Client: The target is the putative HNH nuclease YajD, or possibly one domain of it: MSKKICNYSGCANLIKLNETYCSKHSLNKNKERHKNYKVRRKDKDEQAFYNSKEWHIVRTNIIARDLGLCKVCLSKNRIRVADVVHHIIELKESRELGLRTSNLLSLCNSCHQEIHAKYRKGMVTKRNTQEELLKLIPKG

The starting binder is a nanobody: EVQLVESGGGQVETGGSLRLSCQASGSKWITWRTAWFRQRPGKEREFVATIDTMIDRGTYGSSVKGRFTISRDNAKSTVYLQMNSLKPEDTAVYYCYAFAKKKPSWGQGTQVTVSS

A model of the two together, with the target as the first chain:
Amino acid sequence: MSKKICNYSGCANLIKLNETYCSKHSLNKNKERHKNYKVRRKDKDEQAFYNSKEWHIVRTNIIARDLGLCKVCLSKNRIRVADVVHHIIELKESRELGLRTSNLLSLCNSCHQEIHAKYRKGMVTKRNTQEELLKLIPKG
Amino acid sequence: EVQLVESGGGQVETGGSLRLSCQASGSKWITWRTAWFRQRPGKEREFVATIDTMIDRGTYGSSVKGRFTISRDNAKSTVYLQMNSLKPEDTAVYYCYAFAKKKPSWGQGTQVTVSS
């Protein structure tokens, strides 16, 4: 399913091709009913993904691959327990990459929050951050 | 709680070999991810090697690839680090590491000293 980026300047949220703005940047009250439908449907799809047996298996494998450690901290010679498995290309950007092990990286909460802040700064910063994270995936 | 006991450290000349052992006790270690880290003098602890639980394949830090080999013996609950072609810069305290049940465990470390 093809998606496009929200038309609001600096936004990286993915939306359907027949939409102009994401839920954060819609100002139209008639779009509020459409936005609420999209949010509820999108939330249910993501809940189903994160509740799936396939996700739990892959998440467990990624945590073990990464030794239970935050890979960003490890790259800086710091040893910190991982708290989450992060989608480098976010699930909302590509469901196809949702279980792809080359797109998944273990992070502590602090690094996860910093990465999301960088993703919100704009498309260039987001893509540069994603490229840096991909270098931390084990090759082999 | 997992207990990890390293052994096999010591002194060796440049070009020599040592084999480190890490034995796990008191747990179901077969499902654990195990690894070796080291701390060189004046440096932070760094990754050395880990072994894939499914295919017995090692992944190595760039400074040791080609010289070190990680392996394991499930029957003995032991992971090994074979260190060949040792260099003075391999001098460090080597730590066994295990990740199991969402919990990390560290051994106490074993000293490896490589003389010129």

Where do they meet?

Consultant: The site runs from a target helix carrying Ile63, Ala64 and Arg65 into a loop of Leu67, Gly68 and Leu69, then on to helical Leu74 and loop residue Ile79. The nanobody covers it with CDR1, CDR3 and the framework residues Phe37, Arg45 and Trp106. Numbering is sequential along each chain, with no antibody scheme. Every structure and binding effect here is computed, not measured.

Client: Take A35G, Y97E and F99L together. The binder's Ala35, in CDR1, rests on target Leu67. In CDR3, Tyr97 hydrogen-bonds to the Leu67 backbone and packs against Leu67 and Leu69, while Phe99 covers Ile63, Leu67 and Gly68. Does this variant stick better?

Consultant: No, predicted binding is far worse, with no reliable pose. All three substitutions take nonpolar surface away from target Leu67, and glutamate adds a charge, but their effects cannot be separated here.

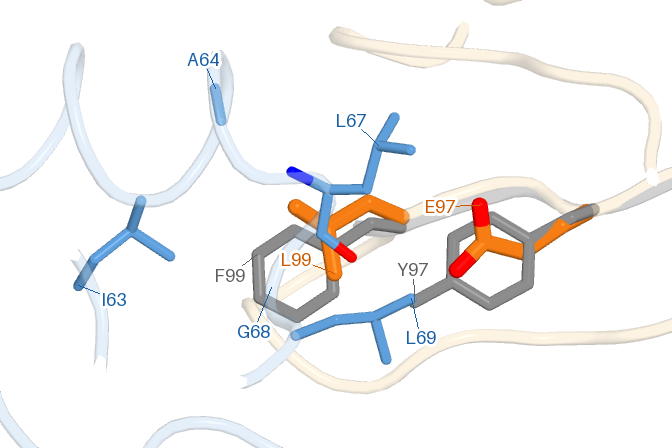
F99L and Y97E, overlaid on the earlier pose near target Ile63, Ala64, Leu67, Gly68 and Leu69, with old side chains gray, new ones orange and target residues blue. Here and below, any dashes link polar atoms that lie close in one sampled model; the text goes by what most predictions agree on, which may be fewer bonds.

Client: Following F99Q alone, which replaces the ring over target Ile63, Leu67 and Gly68, how does the binder compare with the starting design?

Consultant: It is predicted to bind far worse and has no dependable placement. Glycine leaves the target backbone exposed, so a broad ring can lie close against it. A flexible, polar glutamine probably covers this patch poorly.

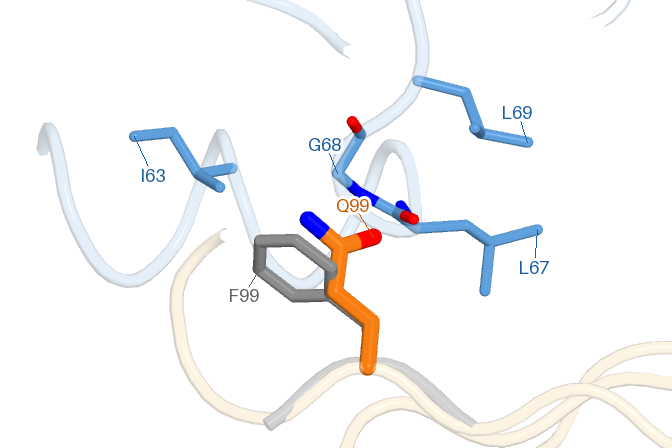
F99Q, overlaid on the earlier pose beside target Ile63, Leu67, Gly68 and Leu69.

Client: Which way does Y97M shift affinity? The tyrosine supplies the hydrogen bond to target Leu67 and touches Leu69.

Consultant: Sharply downward in the prediction, with the pose uncertain. Methionine is hydrophobic but has neither ring nor hydroxyl, which suggests that hydrophobicity alone is insufficient here.

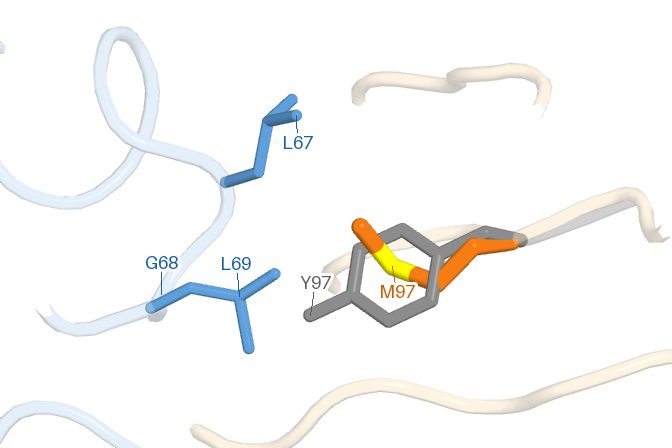
Y97M beside target Leu67, Gly68 and Leu69.

Client: Is binding preserved with just A35G, where the alanine sits against target Leu67?

Consultant: No, computed binding is greatly reduced, and no convincing complex forms. Losing the methyl may leave a gap beside the leucine, and glycine may also loosen the binder's strand.

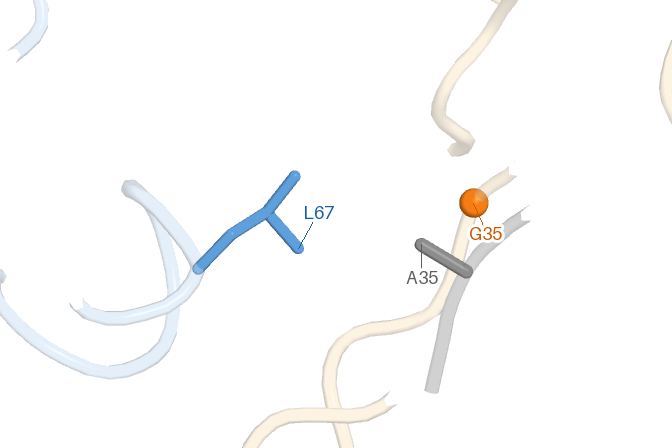
A35G beside target Leu67.

Client: Up, down or flat after R33Y, R57S and Y97M? Arg33, in CDR1, hydrogen-bonds to the target's Ala64 backbone and packs against Ala64, Arg65 and Leu67. Arg57, in CDR2, grazes target Gly140, and Tyr97 holds the Leu67 loop.

Consultant: Far down, by prediction, without a trustworthy pose. Y97M has that effect by itself, so this says little about the other two substitutions.

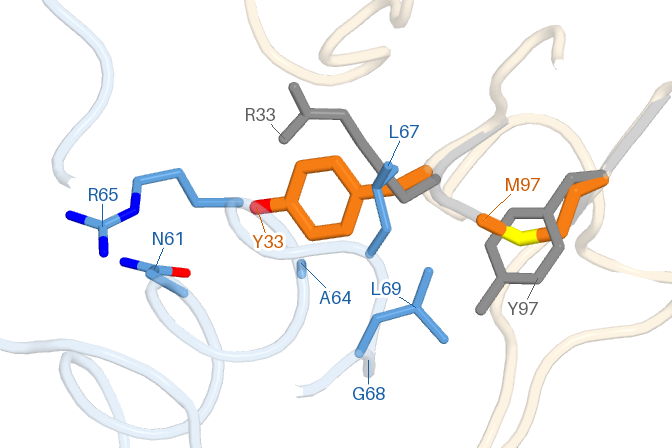
R33Y and Y97M, overlaid on the earlier pose near target Asn61, Ala64, Arg65, Leu67, Gly68 and Leu69.

Client: How should Y97V rank against the running best, still the starting design? It replaces the tyrosine lying on target Leu67 and Leu69.

Consultant: Far below it in predicted binding, with no settled position on the target. Valine is probably too short to fill the ring's space, and its side chain cannot hydrogen-bond.

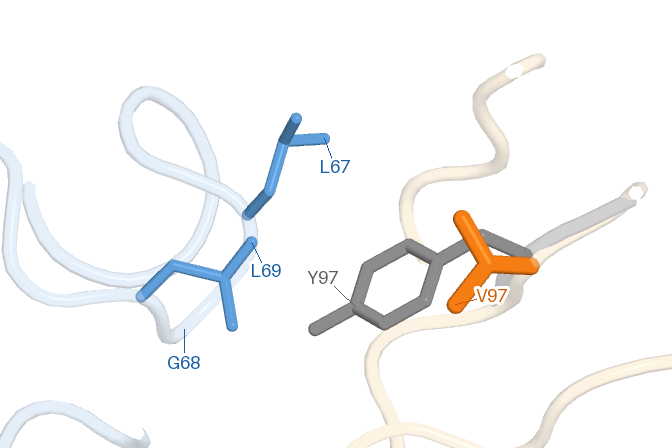
Y97V, overlaid on the earlier pose beside target Leu67, Gly68 and Leu69.

Client: Does Y97N improve binding? Again this is the tyrosine that bonds to the target's Leu67 backbone.

Consultant: No, modelled binding is much worse, and the pose is unreliable. Asparagine can donate a hydrogen bond, but likely lacks the reach to make this one and the surface to cover the leucines.

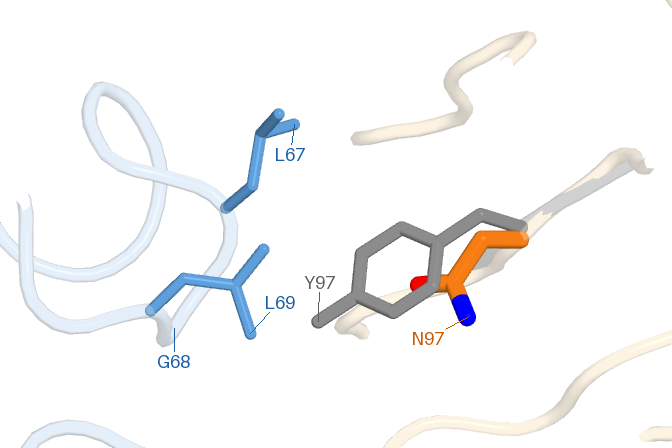
Y97N, overlaid on the earlier pose beside target Leu67, Gly68 and Leu69.

Client: Thr34, in CDR1, only brushes target Leu67. Following T34S, how does the binder compare?

Consultant: It is expected to bind comparably. Serine makes no lasting target contact, so the threonine's light touch seems dispensable. The starting design remains the running best.

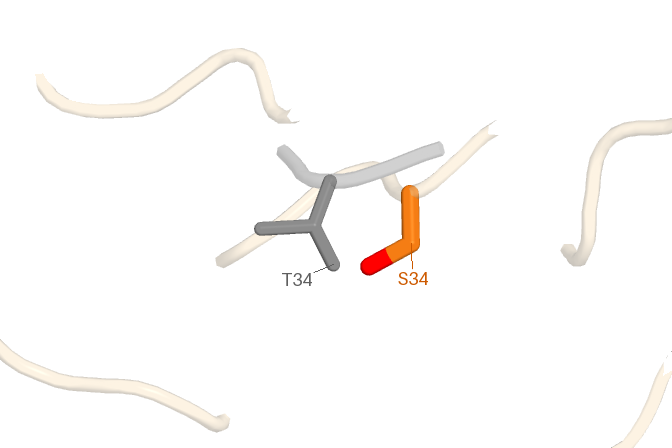
T34S, with no target residue close enough to be drawn.

Client: Predict the direction for T34K, R57Y and Y97F. Thr34 and Arg57 just skim target Leu67 and Gly140 respectively, while Tyr97 packs on both loop leucines and bonds to the backbone.

Consultant: Steeply downward; affinity likely drops, and no credible pose emerges. Phenylalanine keeps the ring but lacks the hydroxyl, which would fit a need for that hydrogen bond. However, lysine at 34 or tyrosine at 57 could also be responsible.

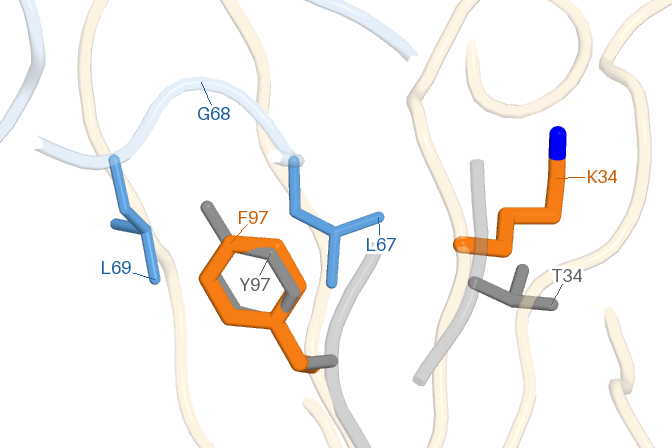
Y97F and T34K near target Leu67, Gly68 and Leu69.

Client: Pro104, in CDR3, has no steady contact with the target. Is binding preserved in P104H?

Consultant: Preserved and improved, according to the prediction. His104 packs against target Gly68 and Val81, so its ring plausibly extends the interface to surface that proline leaves unused. The binder's Arg57 also settles against target Gly140, while Arg45 and Trp106 lose their packing on target Ile79. This becomes the running best, and P104H is carried forward.

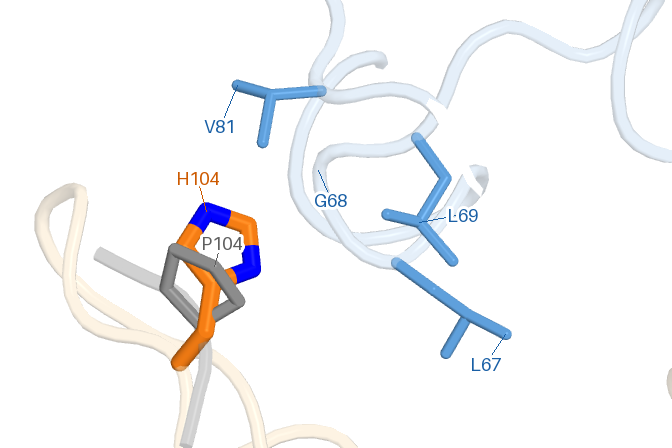
P104H beside target Leu67, Gly68, Leu69 and Val81.

Client: Up, down or flat after K103R? This neighboring CDR3 lysine makes no consistent target contact.

Consultant: Flat, as computed. Arginine keeps the charge and likewise stays clear of the target. The binder's Arg57 loses its packing on target Gly140 at no evident cost. The substitution is not kept.

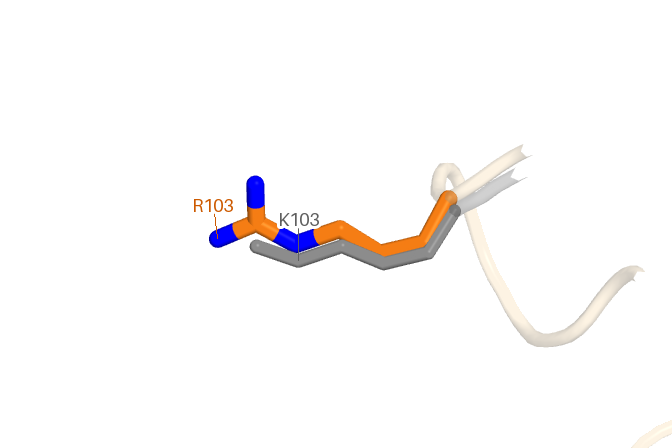
K103R, with no target residue close enough to be drawn.

Client: How does R57Q rank, given that Arg57 packs against target Gly140 in the running best?

Consultant: Level with it in predicted binding. Glutamine only grazes Gly140, which suggests that this contact at the end of the target chain contributes little. Arg57 stays.

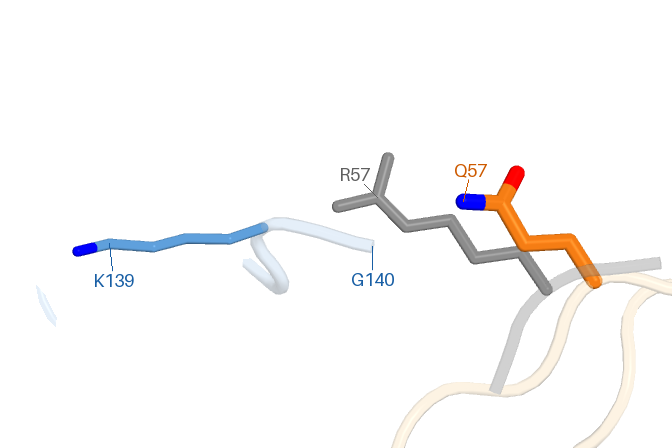
R57Q beside target Lys139 and Gly140.

Client: Phe99 now lies over target Ile63, Ala64, Leu67 and Gly68. Does F99K make the binder stick better?

Consultant: No, predicted binding is far worse, with no reliable placement. Like glutamine, lysine lacks a flat face, and it would probably bring a charge onto a largely nonpolar patch.

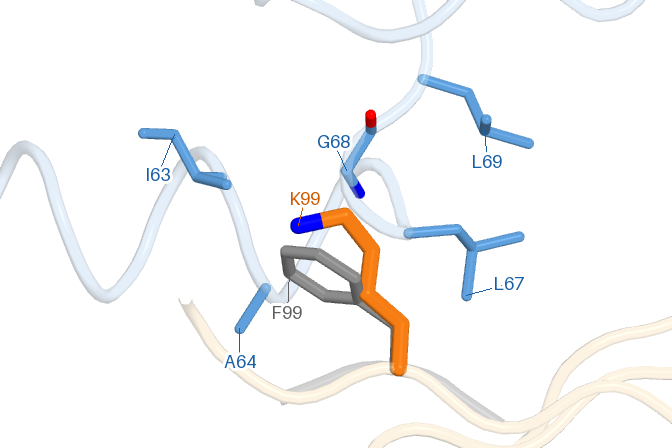
F99K, overlaid on the earlier pose beside target Ile63, Ala64, Leu67, Gly68 and Leu69.

Client: How does the binder compare following R33D, Y97V and F99S? Arg33 now hydrogen-bonds to the backbone of target Ala64 and Arg65 and packs against Ala64 and Leu67. Tyr97 bonds to and rests on Leu67, and Phe99 spans the patch from Ile63 to Gly68.

Consultant: It is modelled to bind far worse, and its pose is uncertain. Both rings are gone, and Y97V alone does similar damage in the starting design. Aspartate might also suit backbone carbonyls poorly, but its share is unknown.

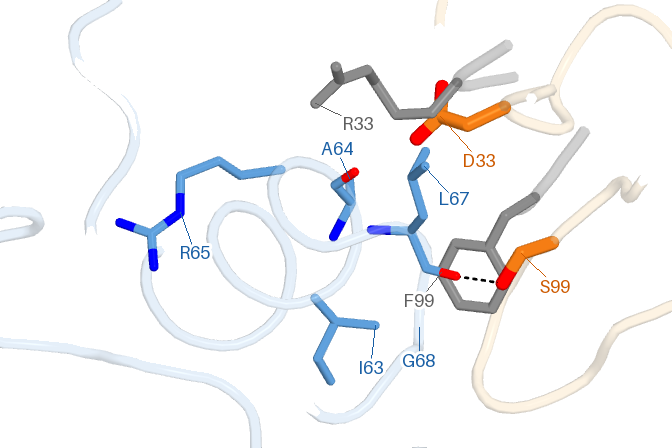
F99S and R33D near target Ile63, Ala64, Arg65, Leu67 and Gly68.

Client: Which way does affinity move with R33Q, G58K and F99Y? Arg33 bonds to the target backbone at Ala64 and Arg65, Gly58 in CDR2 has no steady contact, and Phe99 covers target Ile63, Ala64, Leu67 and Gly68.

Consultant: Upward; affinity likely rises. Tyr99 covers the same target residues, consistent with a preference for an aromatic ring. Gln33 packs against Ala64 without the arginine's hydrogen bonds, so those appear dispensable in this combination. Lys58 makes no lasting contact, and the binder's Arg45 and Trp106 regain target Ile79. No variant isolates any of these substitutions, so none can take the credit. All three are carried into the new running best.

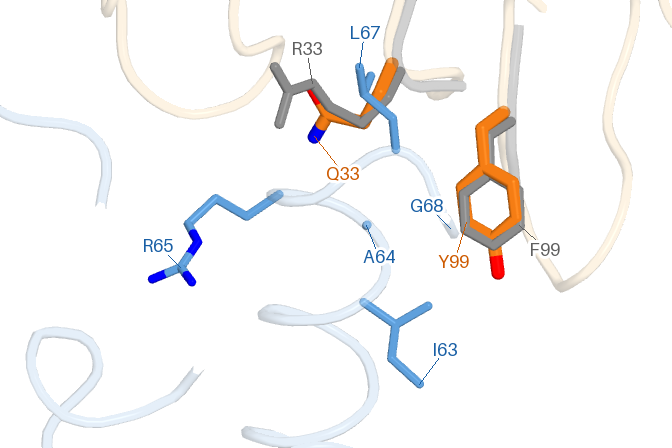
F99Y and R33Q near target Ile63, Ala64, Arg65, Leu67 and Gly68.

Client: Is binding preserved with I55T, K102G and K103R? Ile55 is in CDR2, both lysines are in CDR3, and none touches the target consistently.

Consultant: Yes, essentially preserved in the prediction. The replacements also stay off the target, which probably explains the tolerance. They are not kept.

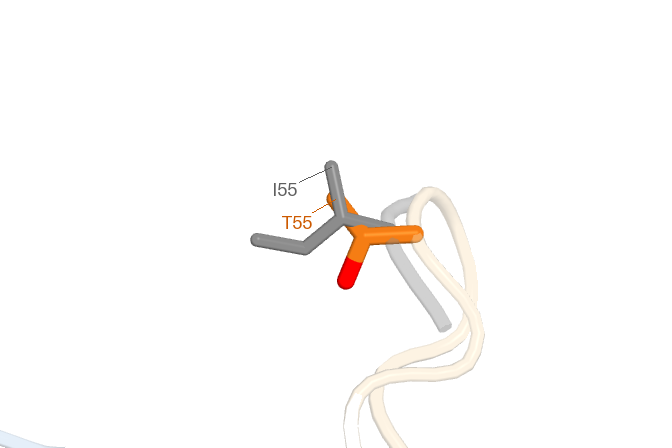
I55T, with no target residue close enough to be drawn.

Client: Up, down or flat after T31G? This CDR1 threonine has no steady target contact.

Consultant: Predicted flat. Glycine makes no contact either, so there seems little to gain or lose, and Thr31 stays.

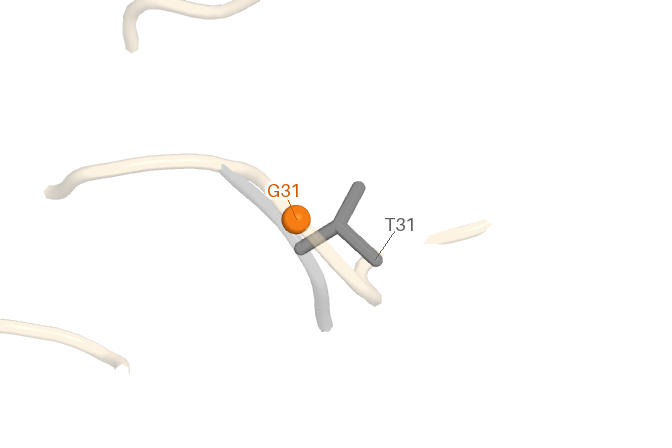
T31G, with no target residue close enough to be drawn.

Client: Which design comes out best overall?

Consultant: The one carrying R33Q, G58K, F99Y and P104H. It is predicted to bind far better than the start, with a confidently modelled interface. Its sequence is: EVQLVESGGGQVETGGSLRLSCQASGSKWITWQTAWFRQRPGKEREFVATIDTMIDRKTYGSSVKGRFTISRDNAKSTVYLQMNSLKPEDTAVYYCYAYAKKKHSWGQGTQVTVSS

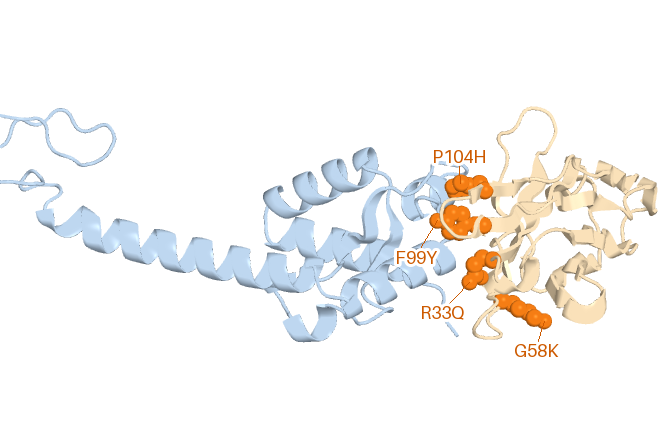
The whole final complex, with the target pale blue, the binder pale orange and side chains that differ from the start shown as orange spheres.

Client: What does this target want from a binder?

Consultant: The predictions favor close, mostly nonpolar packing around target Leu67 and its loop. On the binder, that means tyrosine at 97, with a ring for the leucines and a hydroxyl for the backbone, an aromatic ring at 99, and alanine's methyl at 35. Histidine at 104 extends the contact to target Gly68 and Val81. Glutamine at 33 serves against target Ala64, at least alongside Lys58 and Tyr99.

Other binder residues complete the modelled interface, though no variant tests them. Phe37, Phe47 and Thr50 share the target's leucines, Phe37, Arg45 and Trp106 meet Ile79, and Glu46 touches Asn77.

The predictions argue against glycine at 35, nonaromatic replacements at 97, and flexible polar or charged side chains at 99. Even phenylalanine at 97 is unproven. The peripheral changes T31G, T34S, R57Q and K103R, and the combination with I55T and K102G, appear tolerated but bring no predicted gain.